Engineer: The target is a response regulator receiver domain-containing protein from Sphingobacteriaceae, with this sequence: MKKLIYVLEDDEDIRDILSIFFSDFDLEVKTFEDIKGFKEVMEISIPDLYILDINLPDGSGLDLADCIAAKDSTKNIPILLMSAHMNTQDISDSKFIKGFIQKPFDLYFMKEKVMELLAAS

The starting design is an 80-residue minibinder: SEEARLFRLYKRILREKLREHGYDVEDGALNLRTDRLTKFMKRKAAAGHGGIPVEAKIARFAEIIVPSVIRFLEEAAALQ

How does it sit?

Analyst: All structures and binding outcomes here are computational estimates, and none has been measured. The binder lays its second and third helices on the target. Its F40, F61 and I64 gather around the target's I17, while its arginines and lysines pair with the target's acidic D11, D13, D16 and D24. The binder's P67, S68 and R71 meet a second patch, target P104 to Y108.

Engineer: What does A47R do? The binder's A47, on helix 2, only grazes target E12.

Analyst: It is predicted to be tolerated, with no real gain, so the baseline stays. Arginine lies against E12 and forms salt bridges with target E12 and D16. However, binder H49 loses its hydrogen bond to E12 and binder R60 its salt bridge to D13, which may cancel the benefit.

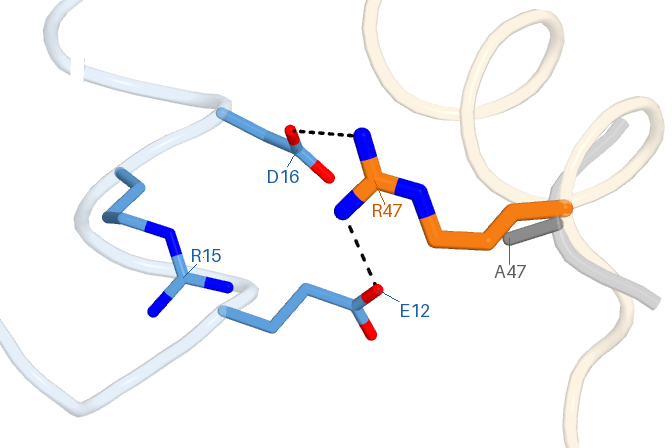
A47R near target E12, R15 and D16, with the old side chain gray, the new one orange and target residues blue. Dashes in these pictures mark polar contacts in a single prediction; the text counts only contacts that most of the models share.

Engineer: What about A47R+R71H+L73Q? On helix 3, R71 rests on target D106 and pairs with D106 and E112, while L73 has no stable contact.

Analyst: The combination is predicted to be advantageous and becomes the baseline. R47 makes the same salt bridges, H71 hydrogen-bonds to D106 and rests on it, and Q73 makes no lasting contact. Since A47R alone is neutral, the gain probably involves one or both of the others, but they cannot be separated.

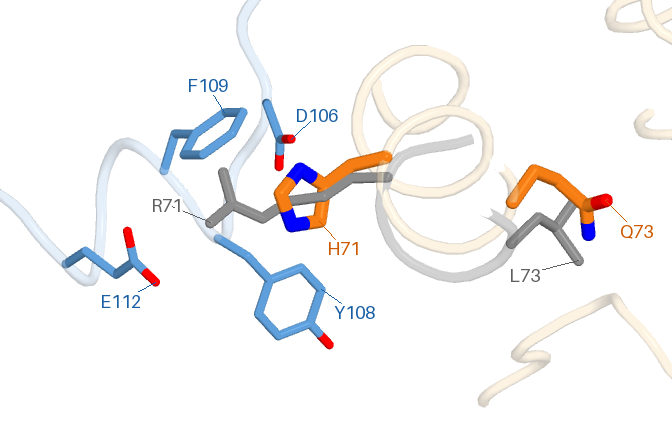
R71H and L73Q, with target D106, Y108, F109 and E112.

Engineer: And I64V? That helix 3 isoleucine lies against target D13, I14 and I17.

Analyst: The change is predicted to be damaging and is dropped. Of those partners, valine keeps only I17. It is one carbon shorter, so it probably fills this partly hydrophobic spot less well.

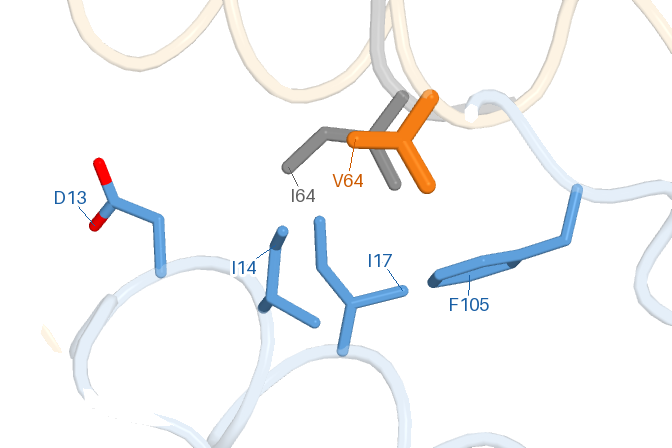
I64V beside target D13, I14, I17 and F105.

Engineer: How does H49R fare? H49, in the loop after helix 2, hydrogen-bonds to target E12.

Analyst: It is predicted to be advantageous and joins the baseline. The hydrogen bond becomes a salt bridge, and binder H71 also settles against target Y108. Arginine is reliably positive where histidine is mostly neutral, which likely suits this acidic edge.

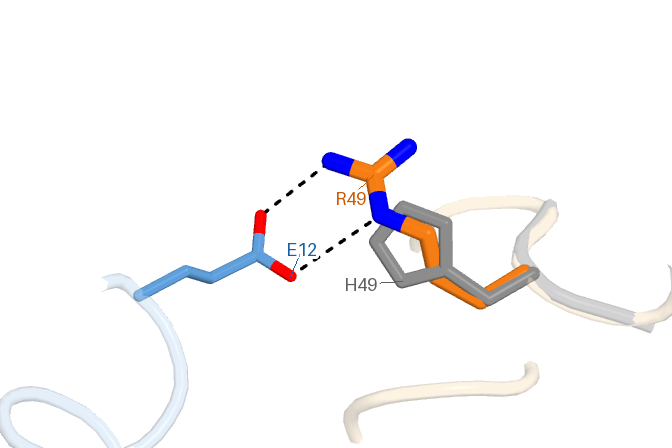
H49R and target E12.

Engineer: What happens with R33Y? R33, on helix 2, forms a salt bridge with target D24.

Analyst: That is predicted to be severely damaging, so R33 stays. Tyrosine finds no stable partner. Binder R36 comes away from target I20 and F21, and binder F40 takes up those contacts. The bulky ring may disturb how the helix sits, though the contacts don't establish a cause.

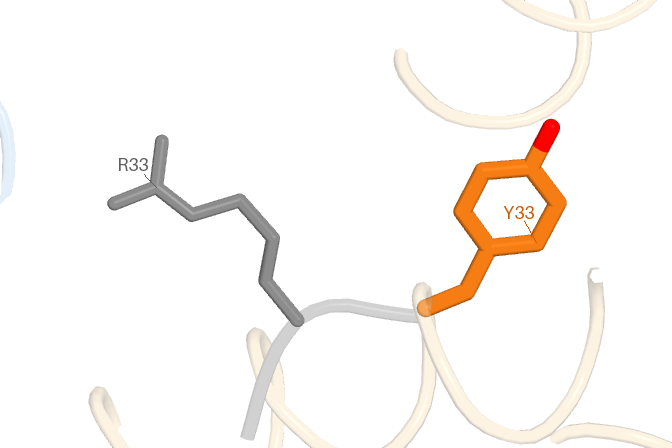
R33Y, with the old binder overlaid on the new pose and no target residue near enough to draw.

Engineer: And K44R? This helix 2 lysine pairs with target E12, D13 and D16.

Analyst: Although the charge is preserved, the change is predicted to be very damaging and is not kept. Arginine holds E12 and D13 but loses D16, and binder R33 and R36 lose bonds to target D24 and Y108, respectively. Lysine's compact tip may fit among the three acids better than arginine's broad, flat one.

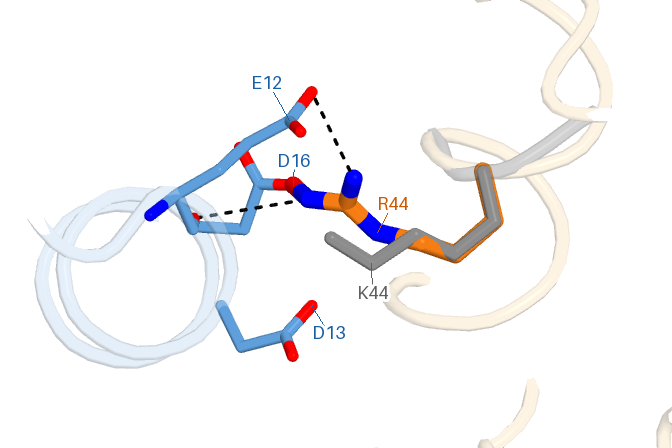
K44R among target E12, D13 and D16.

Engineer: What about R36F+R47A+R49H? R36, on helix 2, lies on target I20 and F21, pairs with D24 and hydrogen-bonds to Y108. R47 and R49 both pair with E12, and R47 also with D16.

Analyst: Together they are predicted to be damaging, and the baseline stands. F36 contacts target I17, I20, F21 and L107, but all three positions lose their salt bridges. A47 hardly reaches E12, while H49 hydrogen-bonds to it. The added hydrophobic contact apparently fails to offset the lost charge pairs, though no single change can be blamed.

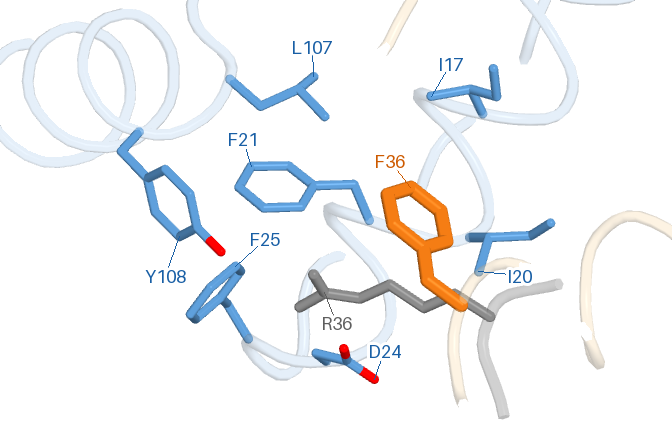
R36F with target I17, I20, F21, D24, F25, L107 and Y108.

Engineer: How about H21R+K57H+A59D? H21 is on helix 1, the others are on helix 3, and none has a steady target contact in the baseline.

Analyst: The set is predicted to be tolerated, without improvement, and is not carried forward. The new residues also make no lasting contacts, which probably explains the small effect.

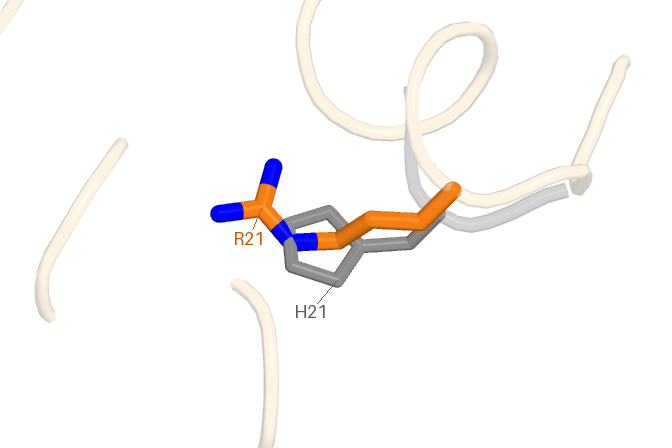
H21R, with no target residue within drawing distance.

Engineer: And A4E+R36V+P53S? A4 on helix 1 and P53 in the loop have no stable contacts, while R36 touches target I20, F21, D24 and Y108.

Analyst: This candidate is predicted to be tolerated, level with the baseline, which remains. E4 and S53 find no partners, V36 keeps only I20, and binder L32 now meets Y108. That suggests R36's polar bonds are dispensable, at least in this combination.

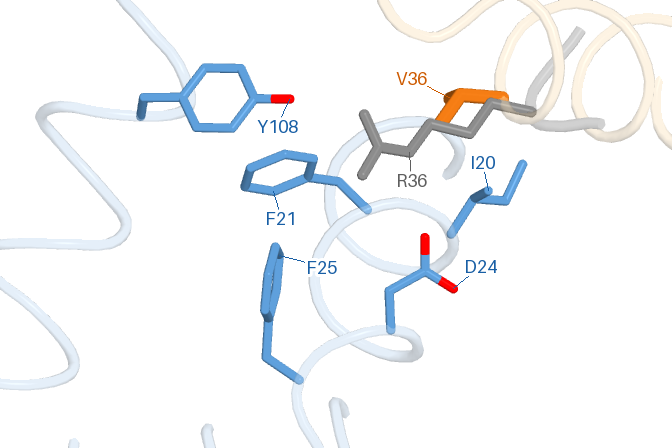
R36V near target I20, F21, D24, F25 and Y108.

Engineer: What does K57H do alone? K57 pairs with target D13 in the starting design, but no longer does in the baseline.

Analyst: It is predicted to be neutral and is left out. Histidine has no steady contact either, so there is probably little here to lose.

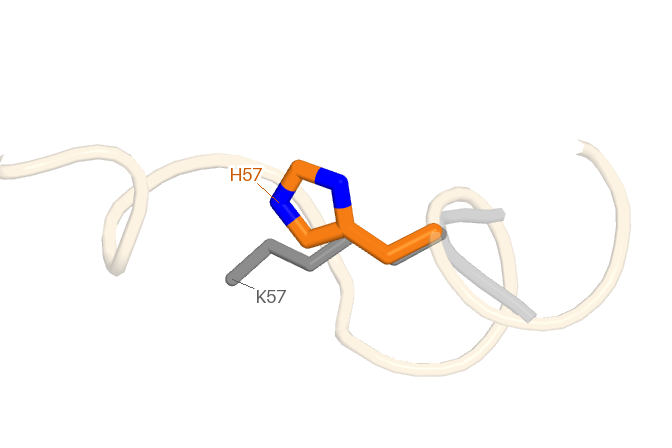
K57H, with no target residue close enough to show.

Engineer: And R47H? R47 lies against target E12 and pairs with E12 and D16.

Analyst: The change is predicted to be strongly damaging, so R47 stays. Histidine still touches E12 and hydrogen-bonds to it, but both salt bridges go. Lost charge may contribute, yet alanine does as well as arginine in the starting design. The ring may fit poorly, or the arginine may matter more in this baseline.

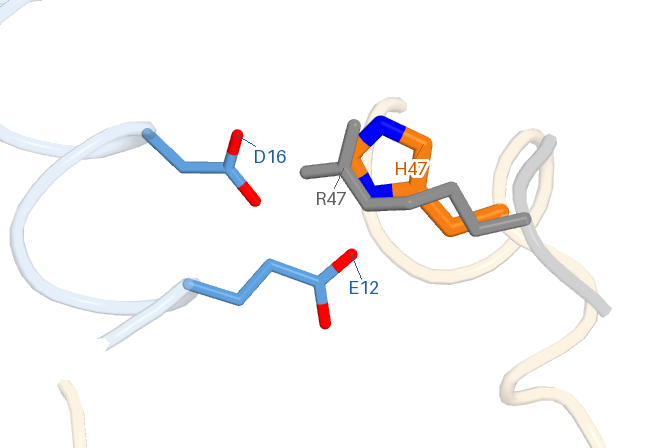
R47H beside target E12 and D16.

Engineer: What about R33I, which replaces the arginine paired with target D24?

Analyst: It is predicted to be highly advantageous and enters the baseline. Isoleucine has no steady target contact itself, but helix 3 gains several: binder I65 meets target I17, F72 meets Y108, and E75 hydrogen-bonds to Y108. Binder D35 also no longer sits near the like-charged D24, while R36 gives up F21 and Y108. The benefit seems indirect, perhaps a better seating of the helices. Tyrosine loses the same salt bridge with the opposite result, so that loss explains neither outcome by itself.

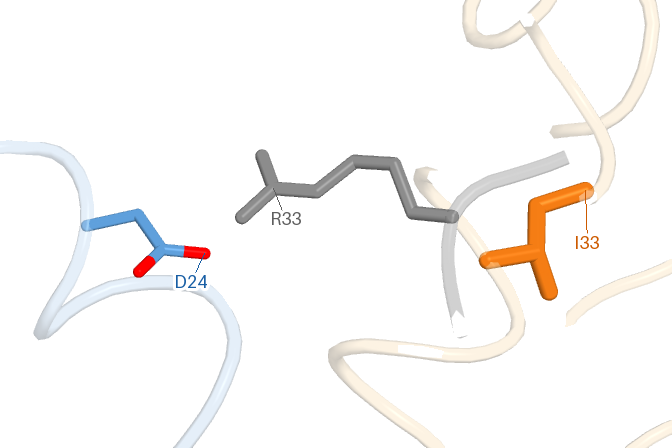
R33I and target D24.

Engineer: How does F61W fare? F61, on helix 3, rests on target I17.

Analyst: It is predicted to be badly damaging, and F61 stays. Tryptophan touches target D13, D16, I17 and I20 and hydrogen-bonds to D13. However, binder K39 loses I20 and D24, and binder F40 loses D13. The larger ring probably crowds helix 2 out of position, despite making more contacts itself.

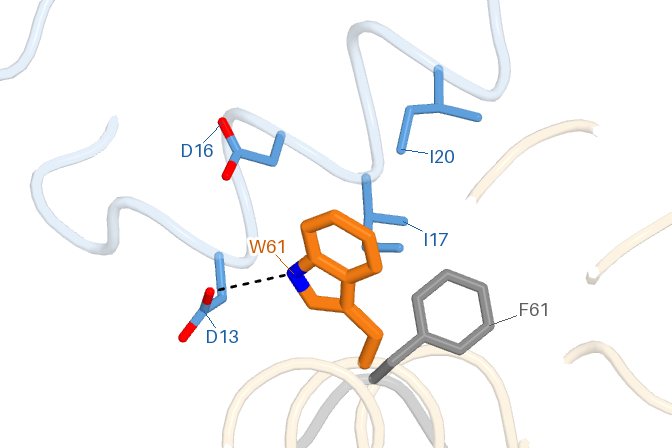
F61W with target D13, D16, I17 and I20.

Engineer: And H71N? H71 hydrogen-bonds to target D106 and lies against D106 and Y108.

Analyst: Asparagine is predicted to be tolerated but no better, so H71 remains. It keeps the hydrogen bond and the Y108 contact, suggesting that a modest polar side chain is enough here.

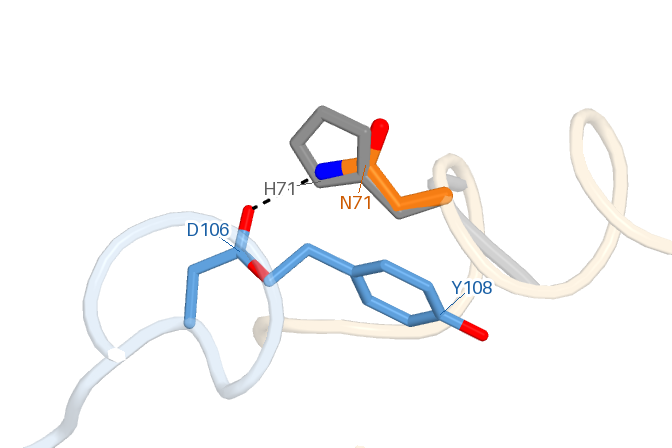
H71N beside target D106 and Y108.

Engineer: What about R47K+R60Y+E75M? R47 pairs with target E12 and D16. On helix 3, R60 pairs with D11 and D13, and E75 hydrogen-bonds to Y108.

Analyst: The trio is predicted to be severely damaging and is discarded. No reliable bound arrangement emerges, so the new contacts are unknown. Removing R60's charge beside two aspartates is a plausible cause, but the other changes could contribute.

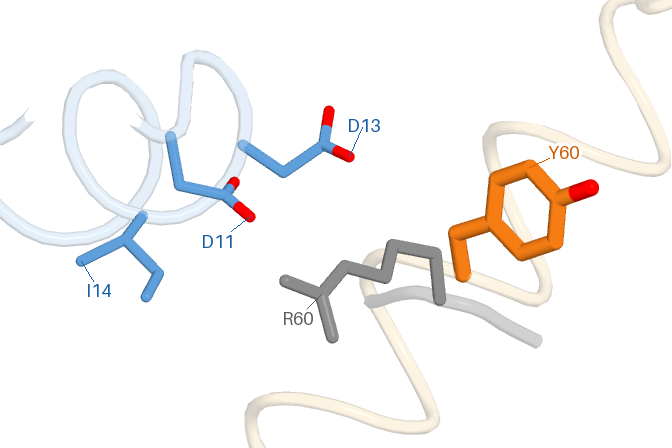
R60Y near target D11, D13 and I14, with the variant overlaid on the earlier design's pose.

Engineer: And R49M+R60F+P67F? R49 pairs with target E12, R60 with D11 and D13, and P67 on helix 3 lies against P104 and F105.

Analyst: These too are predicted to be very damaging, leaving the baseline unchanged. Again the placement is too uncertain to read contacts. Two positive charges facing acids disappear, and a large ring replaces a compact proline. Both candidates that lack a reliable pose replace R60, which points to its importance without isolating it.

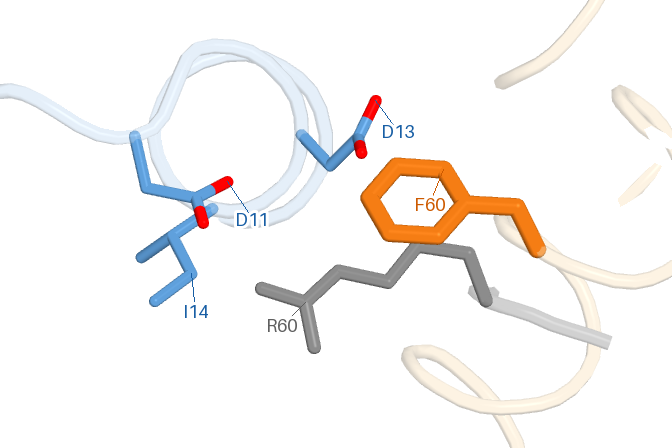
R60F near target D11, D13 and I14, with the variant placed on the earlier design's pose.

Engineer: Which design comes out best?

Analyst: The one carrying R33I+A47R+H49R+R71H+L73Q, which is predicted to bind far better than the start, with a confidently modelled interface. Its sequence is: SEEARLFRLYKRILREKLREHGYDVEDGALNLITDRLTKFMKRKAARGRGGIPVEAKIARFAEIIVPSVIHFQEEAAALQ

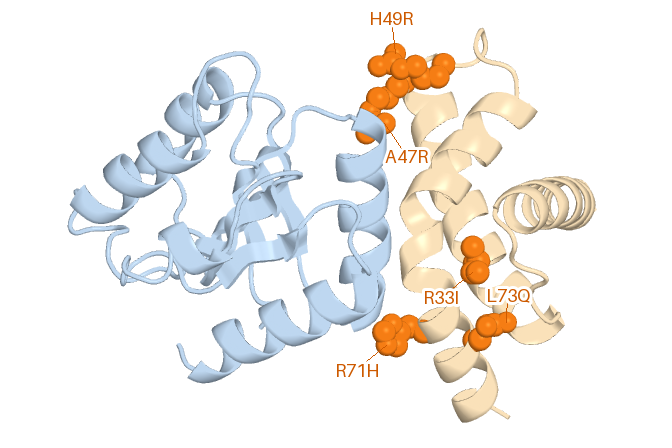
The whole final complex, with the target pale blue, the binder pale orange and side chains that differ from the start as orange spheres.

Engineer: So what does this target want from a binder?

Analyst: The predictions favor positive side chains facing the target's acidic D11, E12, D13 and D16: lysine specifically at binder position 44, arginine at 47 and 49, and probably at 60, with R43 also pairing there. Around target I17, they favor closely fitted hydrophobic residues, with F61 and I64 alongside F40 and I65.

At the target's P104 to Y108 patch, the best design uses P67, S68, F72 and E75, plus a hydrogen-bonding histidine at 71, where asparagine also serves. Binder R36 and K39 cover target I20 and D24, though 36 appears flexible. Isoleucine is favored at 33, even without a steady contact.

The predictions argue against tyrosine at 33, arginine at 44, histidine at 47, tryptophan at 61, valine at 64, and removing several positive charges from the face that meets the target's acids.